Sequence variants of a minibinder against a Clostridium NAD(P)H-dependent oxidoreductase

The target is an NAD(P)H-dependent oxidoreductase from Clostridium.

Target sequence: MKLDRKDIIDIFNFRFATKEFTGEIIPKEDMEMIAETARLSPSSFGLEPWKFLIVENKELIKEISEVSWGFQRQASTTSHIVIALTKAGSEVKYDSDYIRNLWINTKGVSEEFFEGIKDVLKNFQVGKLEADETNEKLLEWSKRQTYIALGNMMTAAAMREIDSCAIEGFDKEKVEEILAKKGLLDKEKYELTYLIAFGYRKEDPNRKKSRLPKSEVIQWVE

Starting binder sequence: SAEEVLGMMLADDPSLAALQYFVAKADDILADPNATSEEIAEYESHLEAAIKHLEEKPELSDDEKKVLKEMKERLKKIRKKRRAQ

Structure prediction before any mutation:
């Protein structure tokens, strides 16, 4: 399917960080599509270091908002939120059970082939990423992958004229504790990365997007 | 180098990317006069496992067929270099 270039740009001009929604509920089919675009997102080495909670439970949304300064205006009118979790650095290390299971059981490679894959990953993680015993650089690498899915979800929603707001303004420990108490987060395996609120705008934005000049951001190398 | 190519790509097909890496690394080993017997044997083993992996698949894509041919060519050269030491 080939869209006109102007239509593609119009989707990005439509999308804005919506601070107030109508309260109208997004159809389940549209939320399923949005979630699927996250799952289909590419990642470094096909790592897929993510998990997404699609939340329609209003009591949980309210609890989260009470500890999230970046999510208080939207909370009572949001249709859904998506909670994006990223695997802990230890879970994506070249010799982890996750990596072994991903390649052997999901991708169907032999033990002998996996030894070569493991060496490739080790050279990348230890060499290029300079990961150490804390695994902090592995976590940060994984978070970068999870942010690819954020862009895809927001764009896909905008194609359906569904509004969104990406949120980092939360007390991470308090939100993680809320999720852990409900059995929705194993804090040893995942970390909270971002929230996205989804809904329909209460009103159109009354100012245009502001961006750096094209010449400061885009350089052609011929 | 093999590492520059692999480490710069978001992988939609990480298995194919790993196979392409093995071809490029074999070329690096073949070109290195200081490659040790242990390094040569290790990459011989990786190429053998990768070839077996593709040969066991019921169908191969055009890209997989191409990389299989390339790996077989490199395996012959790697074995020749190992024997020369």
């Amino acid at each position: 399917m080939k869209l006109d270039r102007k239509d593609i740009i119009d989707i990005f001009n439509f999308r804005f960080a919506t601070k107030e929604f109508t309260g109208e509920i997004i159809p389940k089919e549209d939320m399923e599509m949005i979630a699927e675009t996250a799952r289909l997102s590419p990642s470094s080495f096909g790592l897929e270091p993510w998990k997404f909670l699609i939340v329609e439970n209003k009591e949980l949304i309210k609890e989260i908002s009470e500890v999230s300064w970046g999510f208080q205006r939207q909370a009572s009118t949001t249709s859904h939120i998506v909670i994006a979790l990223t695997k802990a650095g230890s879970e994506v290390k070249y010799d982890s059970d996750y990596i072994r299971n991903l390649w052997i059981n999901t991708k169907g490679v032999s033990e002998e082939f996996f030894e070569g894959i493991k060496d490739v990953l080790k050279n990348f993680q230890v060499g290029k990423l300079e990961a150490d015993e804390t695994n902090e650089k592995l976590l940060e690498w994984s978070k970068r992958q999870t942010y690819i899915a954020l862009g895809n979800m927001m764009t896909a929603a905008a194609m359906r004229e569904i509004d969104s707001c990406a949120i980092e303004g939360f007390d991470k420990e308090k939100v993680e504790e809320i999720l852990a108490k409900k059995g929705l987060l194993d804090k040893e395996k995942y970390e909270l990365t971002y929230l996205i609120a989804f809904g329909y705008r209460k009103e159109d934005p009354n100012r245009k997007k502001s961006r750096l000049p094209k010449s400061e951001v885009i350089q052609w190398v011929e | 180098s093999a590492e520059e190519v692999l480490g710069m790509m978001l992988a939609d097909d990480p298995s194919l990317a790993a196979l392409q890496y093995f071809v490029a690394k074999a070329d690096d080993i073949l070109a290195d006069p200081n490659a040790t017997s242990e390094e040569i044997a290790e990459y011989e083993s990786h190429l053998e496992a990768a070839i077996k992996h593709l040969e066991e698949k019921p169908e191969l894509s055009d890209d997989e067929k191409k990389v299989l041919k390339e790996m077989k060519e490199r395996l012959k050269k790697i074995r020749k270099k190992r024997r020369a030491q």

All structures and binding outcomes reported here are predicted by computation, and none has been measured.

The first candidate changes alanine 18 to glutamine in the binder's second helix and is disfavored by the calculation. Ala18 only grazes target Ile117, and with glutamine the binder cannot be placed reliably. A polar amide may suit this hydrophobic spot poorly. The starting binder remains the parent sequence.

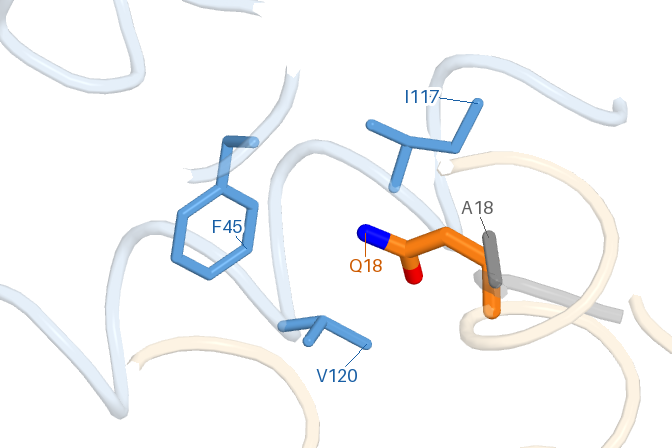
Alanine 18 to glutamine, with the old side chain gray, the new one orange and target Phe45, Ile117 and Val120 blue. In every panel, a dashed line is a polar contact in that particular model; only those that persist from model to model count as bonds in the text.

With proline 14 to aspartate in helix 2 and alanine 50 to leucine in helix 3, the modelled interface deteriorates. Pro14 rests against target Phe45, Gly46, Trp103 and Lys107, and Ala50 against target Phe113. The candidate has no dependable docked structure, so a charge among aromatic rings and crowding at position 50 are only possible causes.

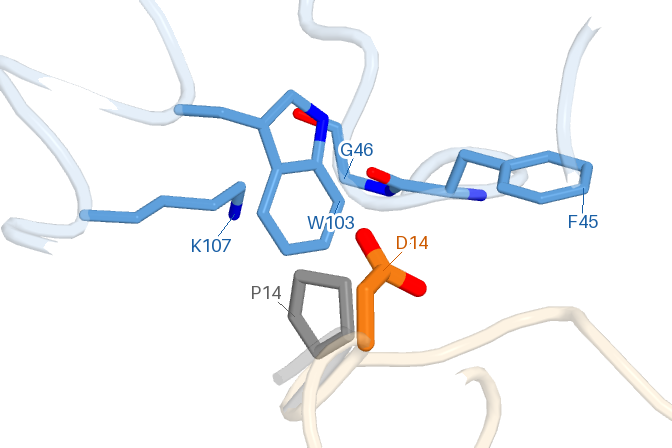
Proline 14 to aspartate, with target Phe45, Gly46, Trp103 and Lys107.

Leucine 10 to phenylalanine, in the loop after helix 1, together with leucine 19 to methionine in helix 2, is strongly favored. Phe10 keeps the leucine's contacts with target Pro42, Ser43 and Ile148 and adds Ser44, while Met19 meets target Phe113 as Leu19 does. The broad ring may cover the target loop better, although neither mutation is tested alone. Both enter the parent sequence.

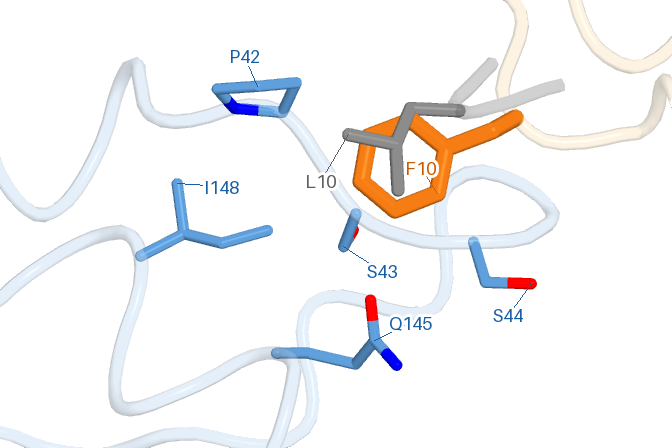
Leucine 10 to phenylalanine, with target Pro42, Ser43, Ser44 and Ile148.

Changing alanine 18 to isoleucine improves the modelled interface. Where alanine hardly reaches the target, the branched hydrocarbon lies against its Phe45, Phe113, Ile117 and Val120. Taken with the glutamine result, this suggests a hollow that rewards nonpolar bulk. Ile18 is carried forward.

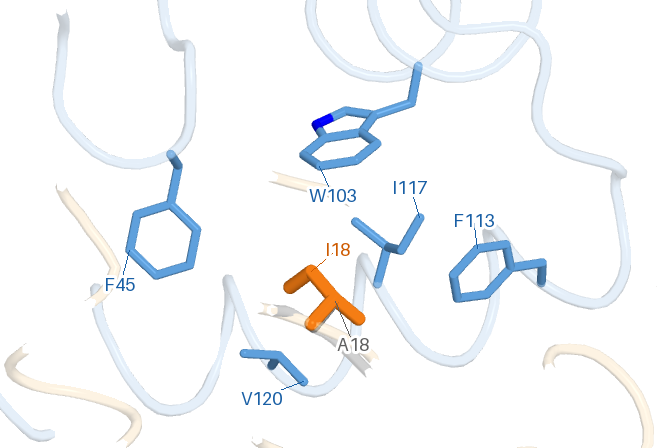
Alanine 18 to isoleucine, with target Phe45, Phe113, Ile117 and Val120.

The combination of serine 15 to glutamine in helix 2 and alanine 49 to leucine in helix 3 is strongly disfavored. Ser15 skims target Trp103, Val109 and Phe113, whereas Gln15 packs against the first two and hydrogen bonds to the backbone of target Lys107. Leu49 retains target Glu112 but loses Phe113. That loss, or the cost of partly burying an amide, may outweigh the new bond.

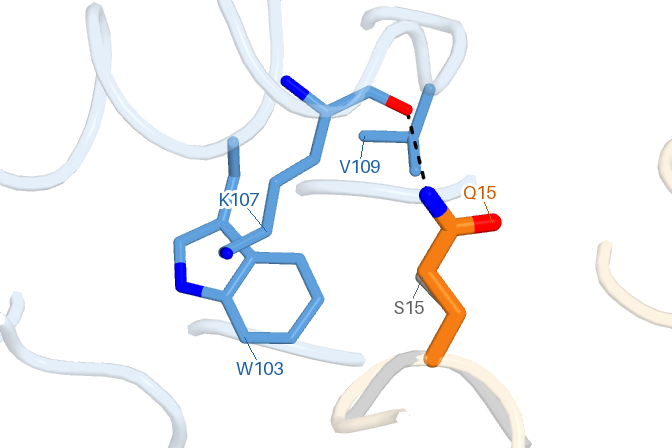
Serine 15 to glutamine, with target Trp103, Lys107 and Val109.

When leucine 6 to alanine in helix 1 accompanies alanine 49 to arginine, the modelled interface deteriorates. Shortening Leu6 removes its packing against target Phe45 and Phe124. Arg49 gives up target Phe113 and touches Glu112 without forming a salt bridge. Lost hydrophobic contact at either site could account for the result.

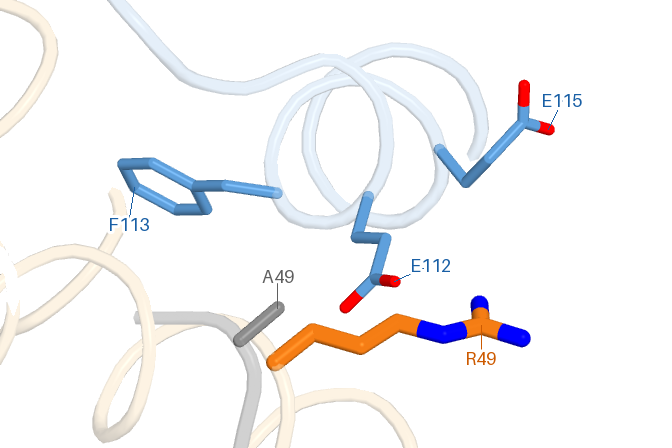
Alanine 49 to arginine, with target Glu112, Phe113 and Glu115.

A candidate carrying proline 14 to valine and alanine 49 to tryptophan is heavily disfavored by the calculation. Val14 touches target Phe45 and Trp103 just as proline does. Trp49 keeps target Glu112 but trades Phe113 for Glu115, and binder Lys52 gains a salt bridge to Glu112. These shifts do not readily explain so large a decline, though proline's rigidity near the start of helix 2 may matter.

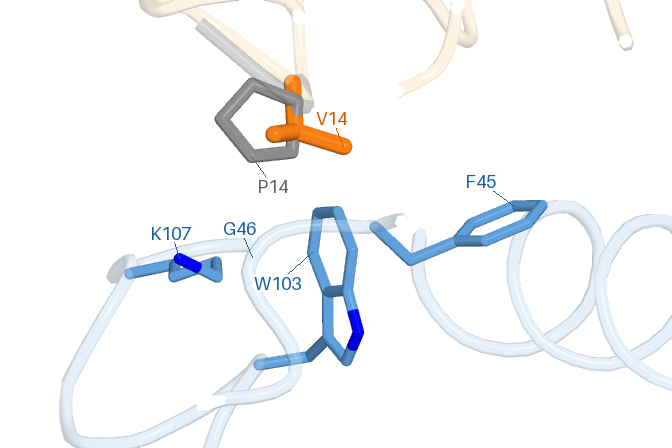
Proline 14 to valine, with target Phe45, Gly46, Trp103 and Lys107.

Pairing phenylalanine 10 to tyrosine with alanine 50 to phenylalanine makes the modelled interface deteriorate sharply. Tyr10 preserves the ring's packing and adds a hydrogen bond to target Gln145. Phe50 extends from target Phe113 to Gly116, while binder Ile18, Phe22 and Ala49 all lose Phe113. The large ring plausibly displaces its neighbors, but a penalty for burying the tyrosine hydroxyl cannot be excluded.

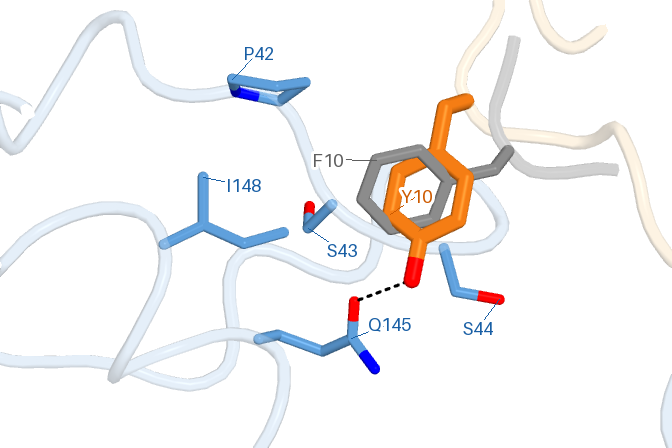
Phenylalanine 10 to tyrosine, with target Pro42, Ser43, Ser44, Gln145 and Ile148.

In helix 2, tyrosine 21 to leucine plus phenylalanine 22 to leucine is strongly disfavored. Leu21 holds on to target Val120 and adds Phe45. Phe22, however, spans target Phe113, Gly116 and Val120, of which Leu22 reaches only Val120, and binder His46 loses its hydrogen bond to target Asp119. A flat ring probably covers the exposed helix surface at a glycine better than leucine can.

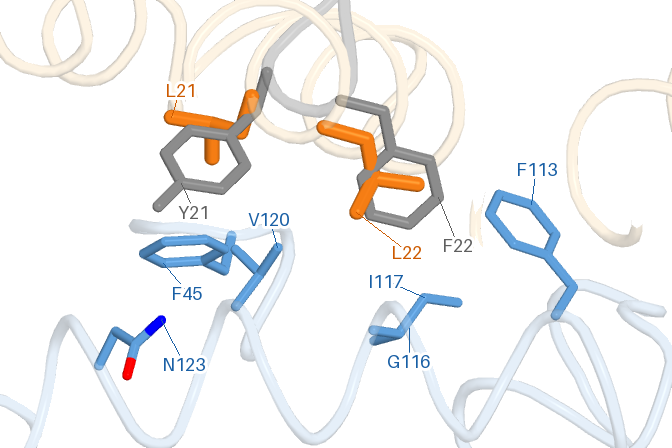
Tyrosine 21 to leucine and phenylalanine 22 to leucine, with target Phe45, Phe113, Gly116 and Val120.

With serine 15 to methionine and, in helix 3, glutamate 42 to lysine, the modelled interface improves. The flexible, nonpolar Met15 settles against target Trp103, Lys107, Val109 and Phe113, a patch that serine scarcely reaches. Lys42 replaces a negative charge near target Asp119 with a salt bridge to it. Either mutation could supply the gain, and both join the parent sequence.

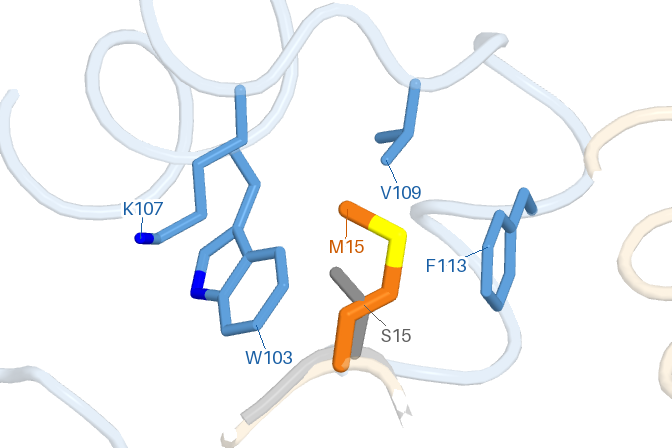
Serine 15 to methionine, with target Trp103, Lys107, Val109 and Phe113.

Leucine 6 to phenylalanine with phenylalanine 10 to aspartate is disfavored by the calculation. Phe6 keeps target Phe45 but not Phe124. In this parent Phe10 covers target Pro42, Ser43, Ser44, Gln145 and Ile148, whereas Asp10 makes no lasting contact. Binder Met9 also loses its packing and backbone hydrogen bond with target Phe45, suggesting that a short, charged side chain cannot anchor the loop.

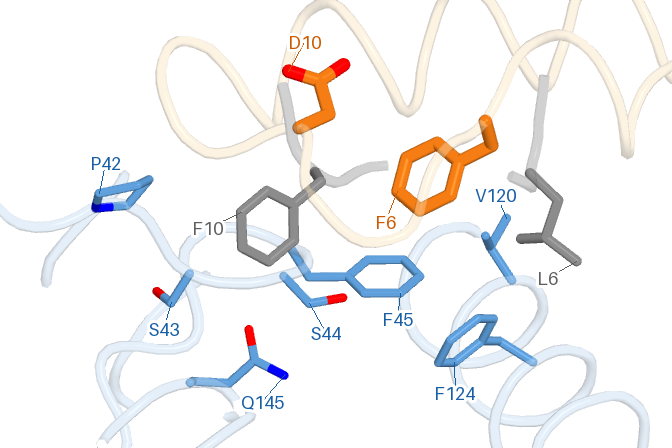
Leucine 6 to phenylalanine and phenylalanine 10 to aspartate, with target Pro42, Ser43, Ser44, Phe45 and Phe124.

After aspartate 12 to methionine in the binder loop and histidine 53 to leucine in helix 3, the modelled interface deteriorates markedly. Neither residue at position 12 engages the target steadily, and Leu53 touches target Val109 and Phe113 as histidine does. Binder Met15 loses target Trp103, while binder Ile18 picks up target Phe113. The contacts leave the size of the effect unexplained.

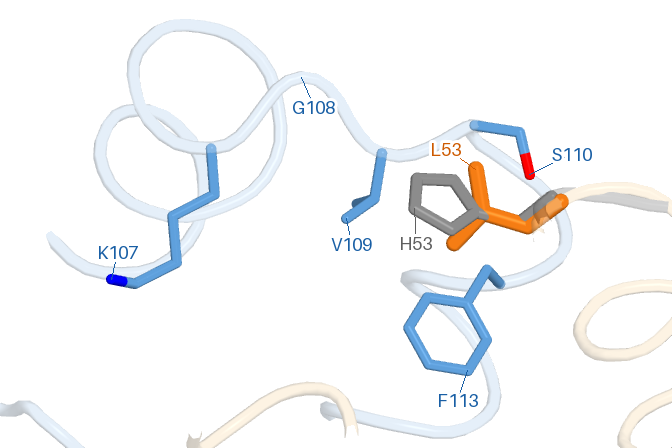
Histidine 53 to leucine, with target Val109, Ser110 and Phe113.

Aspartate 12 to glutamate and alanine 49 to phenylalanine together leave the modelled interface about level with the parent, which is retained. Glu12 preserves the charge and still has no stable partner on the target. Phe49 keeps both target Glu112 and Phe113, unlike leucine, arginine or tryptophan, so bulk here may be tolerable when the Phe113 contact survives.

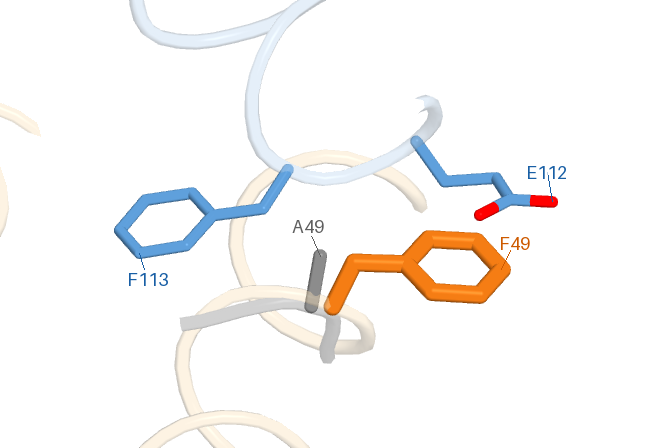
Alanine 49 to phenylalanine, with target Glu112 and Phe113.

Isoleucine 18 to valine, combined with tyrosine 43 to leucine in helix 3, is disfavored. The shorter Val18 keeps target Ile117 but no longer reaches Val120. Leu43 cannot make the tyrosine's hydrogen bond to target Asp119, and binder Lys42 stops packing against that residue. Both the nonpolar and the polar losses may contribute.

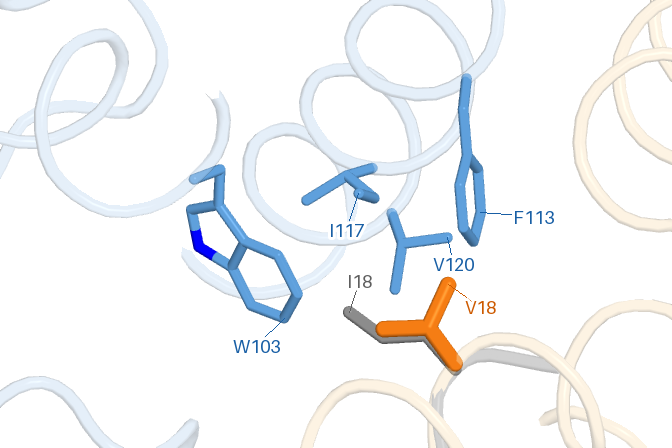
Isoleucine 18 to valine, with target Trp103, Phe113, Ile117 and Val120.

Methionine 15 to isoleucine with arginine 83 to alanine is neither favored nor disfavored to any clear degree. Ile15 meets target Trp103, Lys107, Val109 and Phe113 as methionine does, suggesting that either hydrophobic shape fits. Position 83, in helix 4, has no persistent target contact before or after. The parent sequence is unchanged.

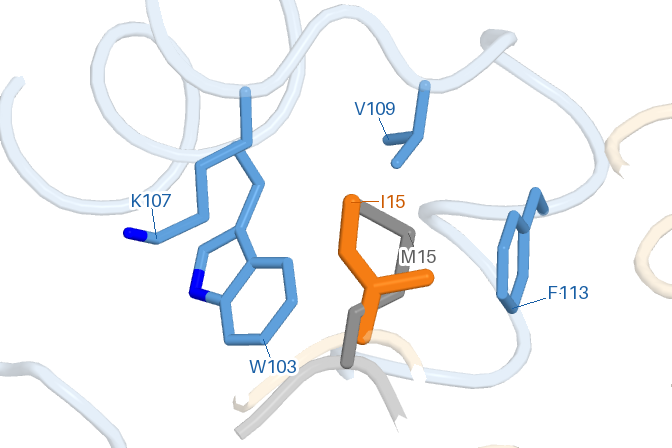
Methionine 15 to isoleucine, with target Trp103, Lys107, Val109 and Phe113.

The best design overall differs from the start by Phe10, Met15, Ile18, Met19 and Lys42. The calculation strongly favors it over the starting binder, and its interface is predicted with confidence.

Final binder sequence: SAEEVLGMMFADDPMLAIMQYFVAKADDILADPNATSEEIAKYESHLEAAIKHLEEKPELSDDEKKVLKEMKERLKKIRKKRRAQ

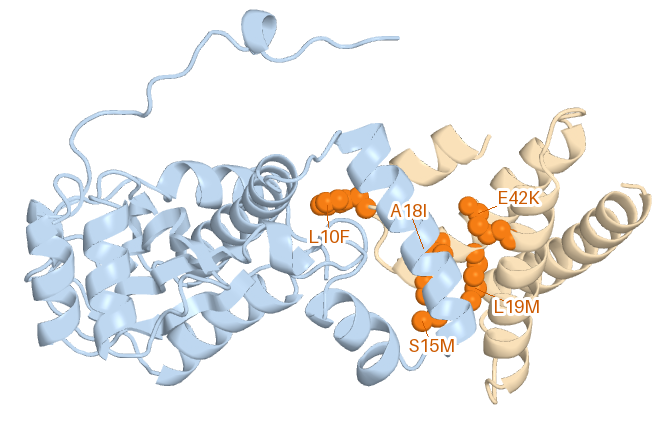
The whole final complex, with the target pale blue, the binder pale orange and side chains that differ from the start as orange spheres.

The predictions favor a binder that covers the target's hydrophobic surface with closely fitted side chains. The clearest case, supported by single mutations, is isoleucine at binder position 18, facing target Ile117 and Val120. The other preferences are inferred from paired mutations. They include phenylalanine at 10 against target Pro42 to Ser44, leucine at 6 against target Phe45 and Phe124, and proline at 14 with methionine or isoleucine at 15 beside target Trp103. Binder Met19, Phe22, Ala49, Ala50 and His53 surround target Phe113, with an aromatic ring apparently preferred at 22 and a small residue at 50, while binder Tyr21 rests on target Val120. At the polar edge, target Asp119 is matched by a positive charge at binder position 42 and hydrogen bonds from Tyr43 and His46.

The predictions weigh against glutamine at binder position 18 and, less certainly, against aspartate at 10 or 14, glutamine at 15, and trimming Leu6, Ile18 or Phe22. They also discourage replacing Asp12 and His53 together with nonpolar residues, and any enlargement at 49 or 50 that costs contact with target Phe113. An added hydrogen bond or salt bridge is not enough to improve predicted binding in the candidates where enlargement disturbs that packing.